Designing a minibinder against a Vibrio pentapeptide repeat protein

The target was a pentapeptide repeat-containing protein from Vibrio, possibly a single domain of it: MTDLKNNEQYFDVSFEKIATPEQQYTDVEFEDCQFSDCDFSSVKFHRCKFTNCTFERCNLSLVDFANSKLFELKFQDSKLVGVDWTKATWPVYHSDFELSFKRCILNDSSFFGLTLNELVFDECKLHDVDFREGNFARSTMTYSDFSHSLVSA

The starting binder had this sequence: SDFDFFDYFYSEEEKKKYKKANFTKEEFREFLLEQMKKDLDEYIKSNGGSASDDEIDDFISSYLELIDLFVEIFEKNGGKVLVTDDGGFILAKN

The predicted pose of the binder on its target:
Amino acid sequence: MTDLKNNEQYFDVSFEKIATPEQQYTDVEFEDCQFSDCDFSSVKFHRCKFTNCTFERCNLSLVDFANSKLFELKFQDSKLVGVDWTKATWPVYHSDFELSFKRCILNDSSFFGLTLNELVFDECKLHDVDFREGNFARSTMTYSDFSHSLVSA
Amino acid sequence: SDFDFFDYFYSEEEKKKYKKANFTKEEFREFLLEQMKKDLDEYIKSNGGSASDDEIDDFISSYLELIDLFVEIFEKNGGKVLVTDDGGFILAKN
């Protein structure tokens, strides 16, 4: 069991069954990390960086990625309800964030105004998701439910 | 052993609402446009019973952009969709 601490860098680490709902982590870097069976609901990852990480069977509902940079992330069998992706930092000089979601629920989330080309949604539920004013060119969306996602609050 | 999208995310009652639709590209676009008409009416009601011309134009413009996006994906996926009577839809696999 690996403890998550602020101002740390984690490389090639597996985090299993971490249950820290509503916790805040600040200035943490994760590279090549795997998160399995974690409860990060309502967690604040502020000024963090995730590169080439996988989240499997995690609860990330209401997670807050304020000022965090997100690259090459795979979410599998996970809950991402009510996530405001607009709070993350999306550098304009970067063109390939490589975000993919398989068997996830993303209901009530927002991608408003973002340019995230080549997103992957496979077997996902995306009810009431805000895609307005964004650019999602060449995204792959297979067997995914987008009910009520052409309008948002 | 097999992942079942409907079993994982939906109750039996919810599953019954989704039906396969044999839509052309234009029929799917029309399906989404009919939903836009309903959503615009609800938008106006929730906005105190009125909206400015600019607010209506912005609503329609944004909605049409998303219709274009989902129609393109519908076509890319081989024209397969499951729909509900209240405007829900699942973009099915090729």

Every structure and binding effect described here was computed, and none was measured.

We began with F9Y and K76E, and predicted affinity decreased. The binder's F9 had lain against target R103, C104, I105, C124 and K125. Tyrosine made hydrogen bonds to the backbone of target C104 and E123, but gave up some packing and the backbone bond to K125. The binder's K76 had bonded to the backbone of target S139, whereas glutamate found no steady partner. Either loss could have mattered.

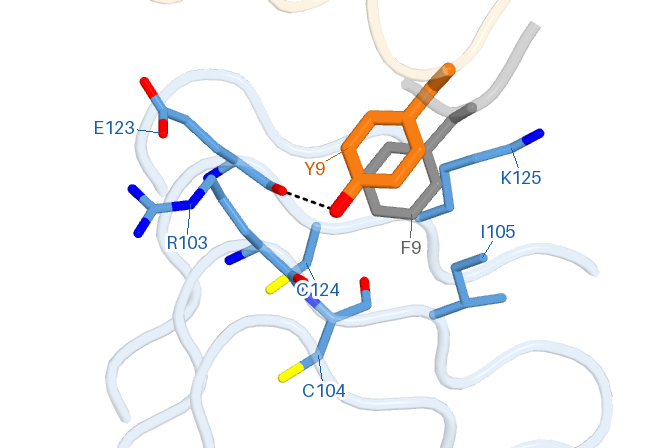
F9Y beside target R103, I105 and K125, with the old side chain gray, the new one orange and target residues blue. Here and below, any dashes link polar atoms that lie close in one sampled model; the discussion ignores those that don't recur across predictions.

With F5K, the predicted effect was positive, and this variant became the incumbent. The loop phenylalanine had rested on target E123, C124 and Y143, while lysine only grazed E123. The gain probably came from rearrangement nearby: binder F6 met target E123, binder E14 formed a salt bridge with target K125, and binder Y18 bonded to target H127.

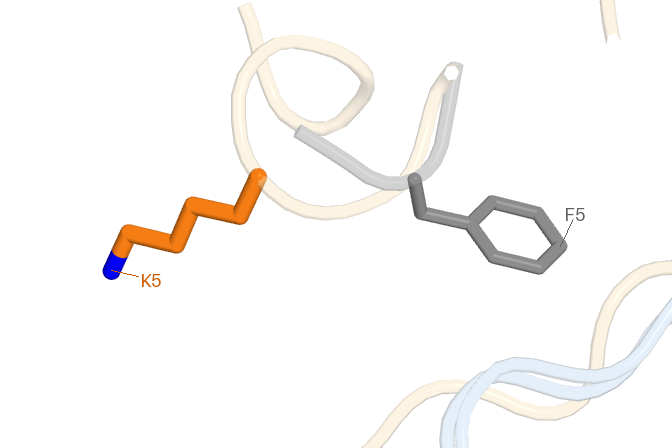
F5K, with the old binder laid onto the new pose and no target residue close enough to draw.

The combination of Y10F, E14D, D41E and L91I sharply decreased predicted affinity and left no reliable pose. Phenylalanine lacked the hydroxyl with which binder Y10 could bond to target D145, and aspartate shortened the reach toward target K125. Binder L91 had paired with the target's strand at Y143 and S144, while binder D41 had no steady contact. The blame could not be divided.

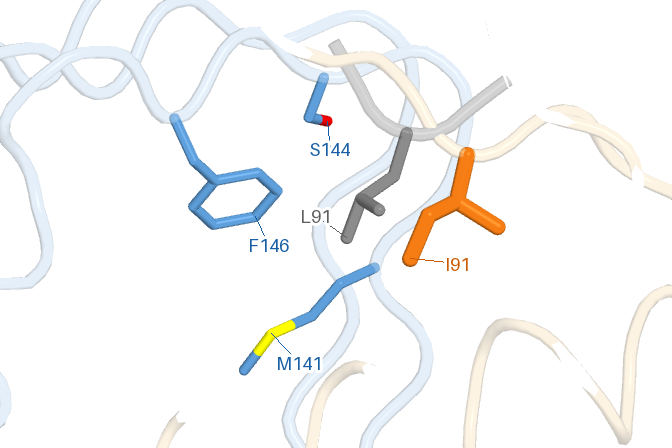
L91I near target M141, S144 and F146.

F9H, D39E, L69R and L91V gave what was expected to be a much weaker binder, again without a dependable pose. Binder D39 and L69 had been peripheral. More plausibly, polar histidine fitted the F9 site poorly, or the shorter valine lost leucine's packing on target F146.

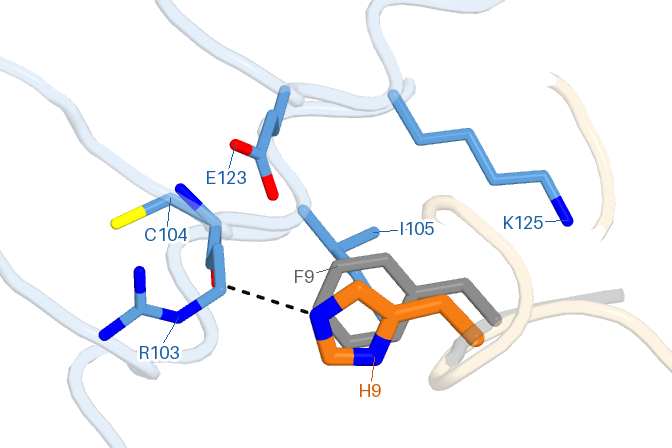
F9H beside target R103, I105 and K125.

For F6L, Y10L, E14N and A92V, the predicted effect was strongly negative, and the binder could not be placed with confidence. Binder F6 and A92 had both touched target Y143. Removing the Y10 hydroxyl and the E14 charge may have undone the binder's polar hold on target D145 and K125.

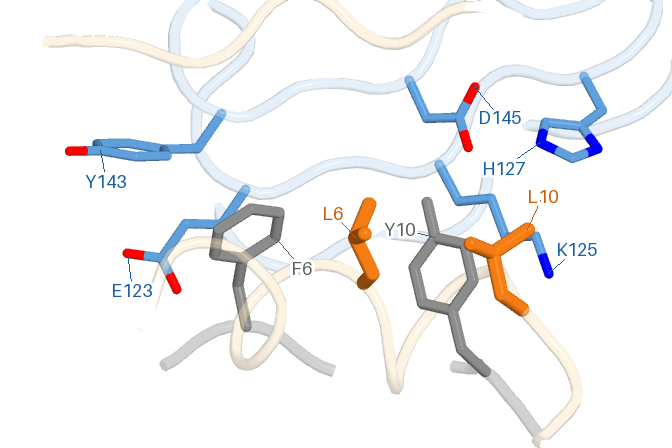
F6L and Y10L, laid onto the earlier pose, near target E123, K125, Y143 and D145.

V83I alone decreased predicted affinity substantially. Neither side chain at this position in the binder's first strand steadily touched the target. Elsewhere, some packing was gained, but binder F9 lost its backbone bond to target K125 and binder I67 left target L150. The effect seemed indirect, and the contacts did not explain its size.

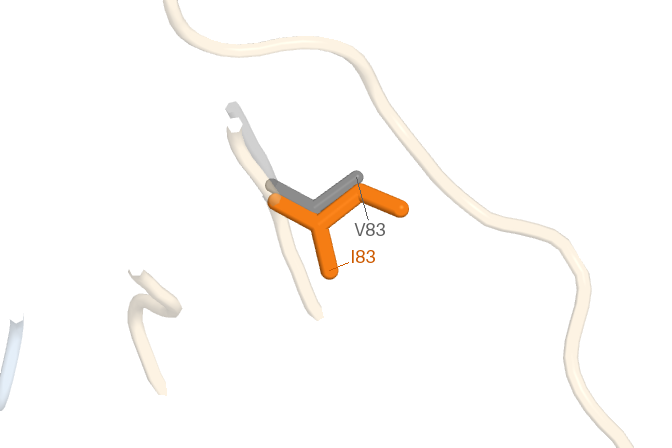
V83I, with no target residue close enough to draw.

Next came I90H, expected to be a far weaker binder and lacking a credible pose. Isoleucine, in the binder's second strand, had packed on target Y143 and D145. Its branched, nonpolar side chain favors strands, and a polar ring may have unsettled the pairing made by its neighbors.

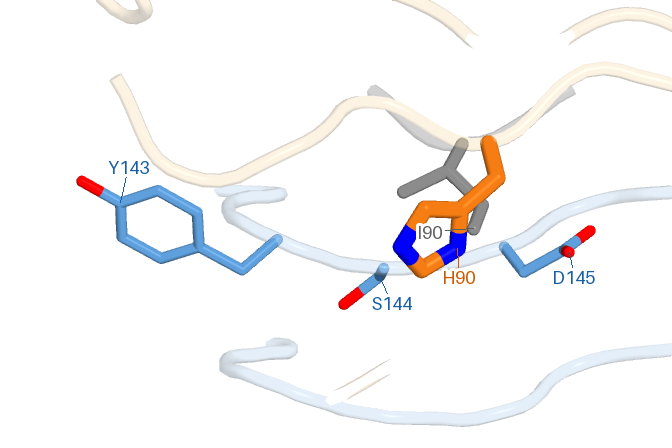
I90H beside target Y143, S144 and D145.

When E14D was paired with F89Y, predicted affinity decreased steeply and no trustworthy pose emerged. Binder F89 had joined backbones with target F146 and packed on F146 and L150. A hydroxyl could be costly in that greasy setting, although the shorter acid facing target K125 was also a suspect.

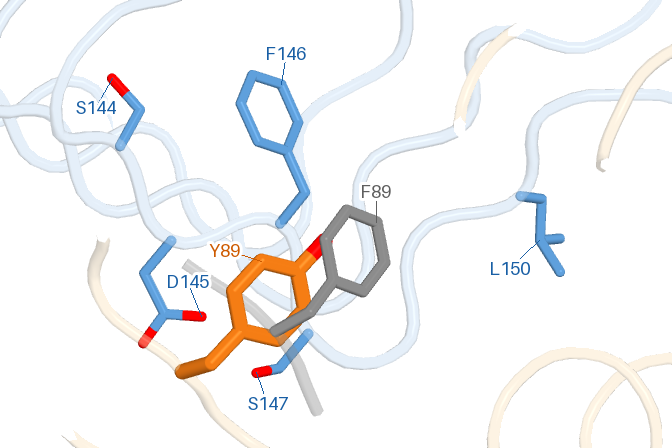
F89Y near target F146, S147 and L150.

F9L, Y18F, F70Y and K76A had a large negative predicted effect, with no settled pose. The binder lost its ring at position 9, the Y18 hydroxyl near target H127, D145 and S147, and the K76 amine facing target S139. Binder F70 also acquired a hydroxyl amid nonpolar target M141, F146 and L150. Any of these could have contributed.

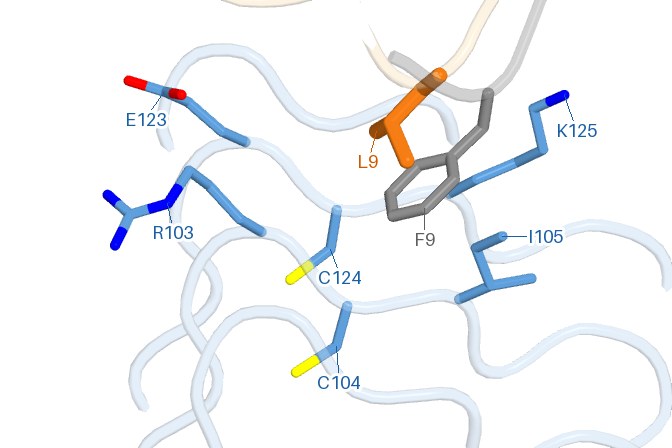
F9L beside target R103, I105 and K125.

With K93Y, predicted affinity decreased markedly. Tyrosine still touched target Y143, but lost lysine's backbone bond to it and the packing on target T142. Binder D86 gained a bond to target H148, yet binder I67 and F89 both left target L150. A ring near the binder's tail apparently shifted the wider interface.

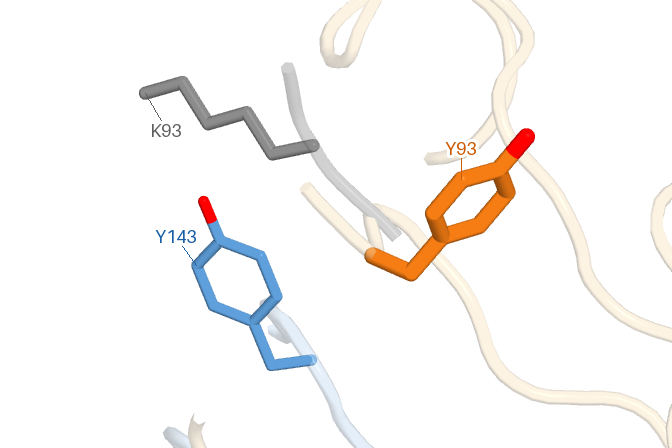
K93Y beside target Y143, with the old binder laid onto the new pose.

F6L with Y8H was expected to be a stronger binder and became the incumbent. Leucine kept phenylalanine's contacts with target E123 and Y143 and added C124. Histidine reached target R103, where tyrosine had made no steady contact. Binder K5 also settled against target E123 and Y143, suggesting a better-seated loop, though neither mutation could be credited alone.

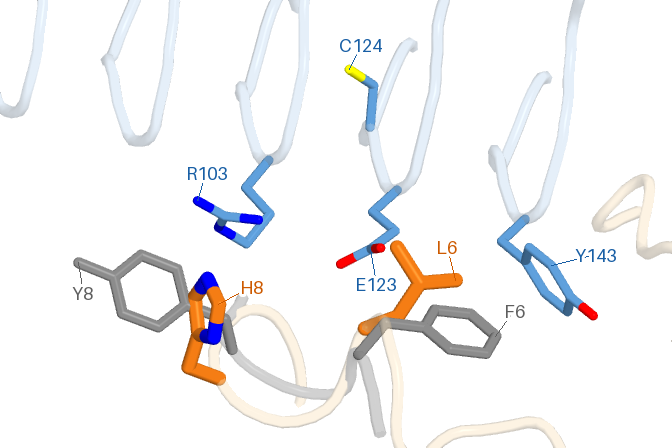
F6L and Y8H near target R103, E123, C124 and Y143.

The predicted effect of F9D and K93W was severely negative, and the pose became uncertain. Aspartate put a small charged group where a ring had covered target I105 and C124. Tryptophan beside target Y143 may have repeated the trouble seen with tyrosine.

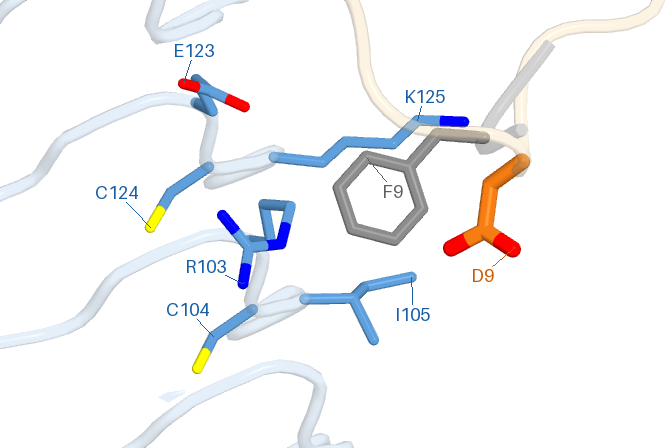
F9D, laid onto the earlier pose, beside target R103, I105 and K125.

Y10N, L66V, F70I and G88L greatly decreased predicted affinity, yielding no convincing pose. Binder L66 and F70, on the third helix, had both covered target F131 and L150, and smaller replacements probably left gaps. Asparagine also shortened the reach to target D145, while leucine added bulk near target S147.

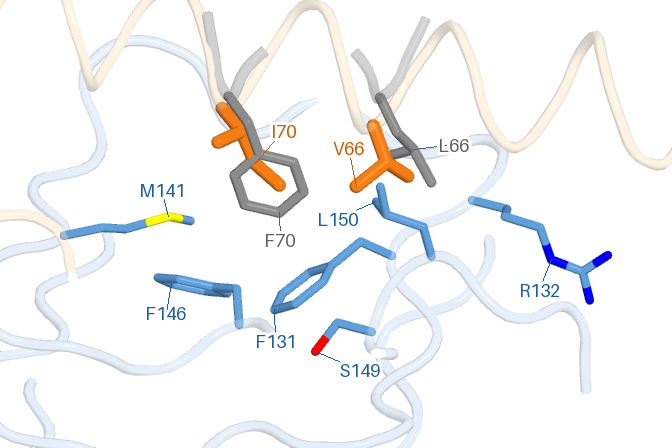
L66V and F70I near target F131, M141, F146 and L150.

L66F with D86Y was expected to bind much more weakly, and it too lacked a reliable pose. Binder D86 had only brushed target H148, whereas binder L66 had nestled against target F131, R132 and L150. A rigid ring may have crowded that site, though the pair was not separated.

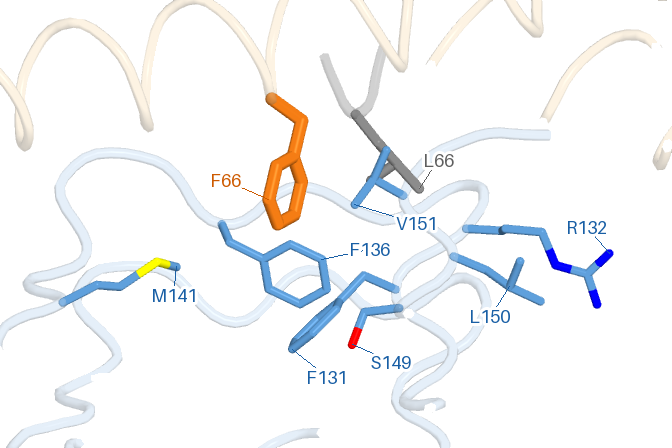
L66F near target F131, R132 and L150.

With D58K, S62D, I73Q and V83I, predicted affinity increased, giving a new incumbent. Binder position 58, previously without a steady contact, now formed a salt bridge with target E133. Binder Q73 kept isoleucine's packing on target M141 and added hydrogen bonds to the backbone of S139 and M141. Binder D62 packed on target R132 more than serine had, though it sat near the like charge of E133. Binder I83 remained out of contact, so its earlier penalty was either outweighed or dependent on context. The new polar bonds plausibly helped, but no mutation was isolated.

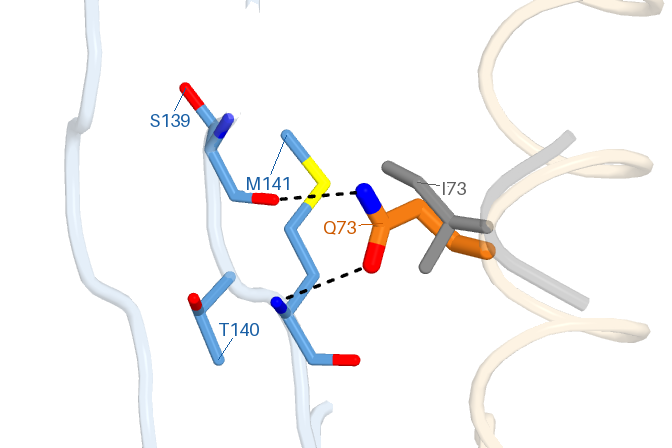
I73Q beside target S139, T140 and M141.

K5F, L6D, Y10F and L66F had a strongly negative predicted effect and produced no secure pose. They reversed the helpful F5K, put an acid next to acidic target E123, removed the hydroxyl facing target D145, and again enlarged the residue against target F131. Each was a plausible cause.

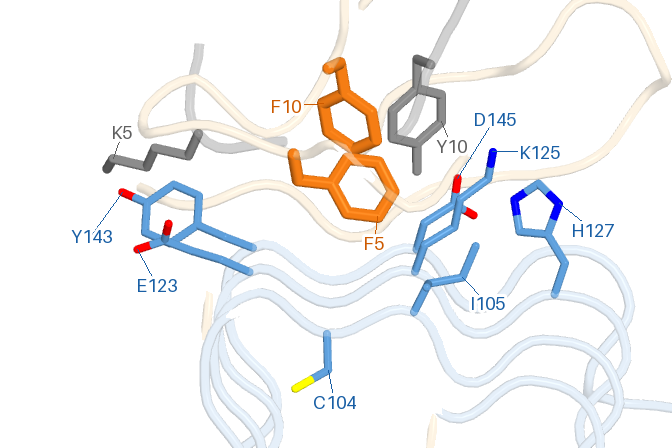
K5F and Y10F, laid onto the earlier pose, near target E123, K125, Y143 and D145.

For K5R, F9W, Y10Q and I90L, predicted affinity decreased considerably. Arginine gained a salt bridge with target E123, and leucine added packing on target Y143. However, tryptophan kept only target R103 and I105, losing C104 and K125, and glutamine lost the bond to target D145. Those losses apparently outweighed the gains.

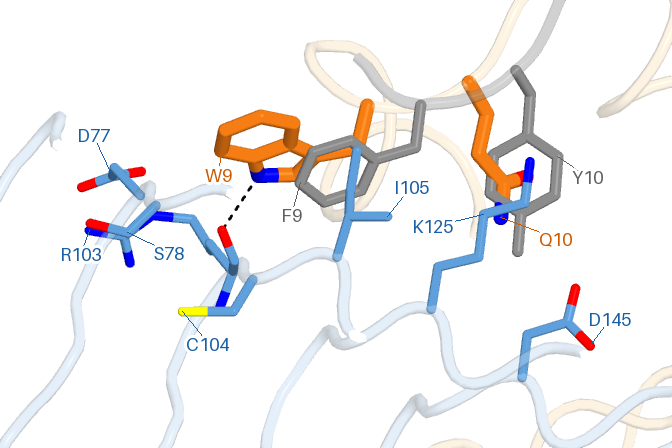
F9W and Y10Q near target R103, I105, K125 and D145.

The best design carried F5K, F6L, Y8H, D58K, S62D, I73Q and V83I. It had a confidently modelled interface and was expected to be a far stronger binder than the start.

Its sequence was: SDFDKLDHFYSEEEKKKYKKANFTKEEFREFLLEQMKKDLDEYIKSNGGSASDDEIDKFISDYLELIDLFVEQFEKNGGKVLITDDGGFILAKN

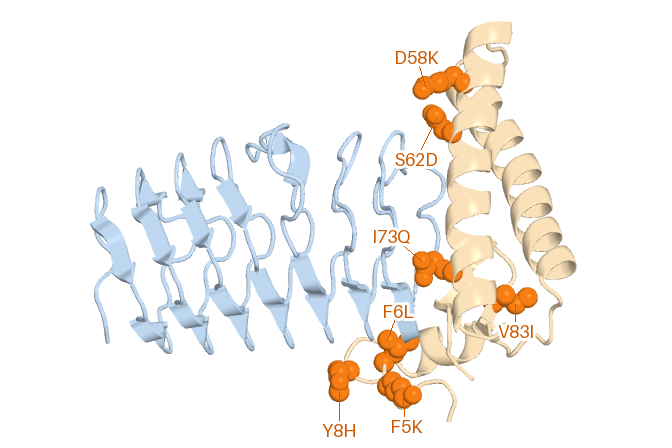
The final complex, with the target pale blue, the binder pale orange and the side chains that differ from the start as orange spheres.

For this target, the predictions favored a grip in three parts. In the binder's early loops, they favored lysine at 5 and leucine at 6 against target E123 and Y143, phenylalanine at 9 over target I105 and K125, glutamate at 14 for target K125, and tyrosines at 10 and 18 bonding to target D145. Along the third helix, they favored nonpolar L66 and F70 on the target patch around F131 and L150, flanked by binder K58 facing target E133 and binder Q73 and K76 bonding to the target's backbone. In the second strand, they favored nonpolar F89, I90 and L91 along the target's edge from Y143 to F146, followed by a flexible lysine at 93.

The clearest things to avoid on the binder were histidine at 90 and tyrosine at 93, each unfavorable alone. V83I was also unfavorable alone, although the best design contained it. The predictions further discouraged replacing F9 or Y10, resizing L66 or F70, and adding hydroxyls against the target's nonpolar patch, but those changes were only ever tested alongside others.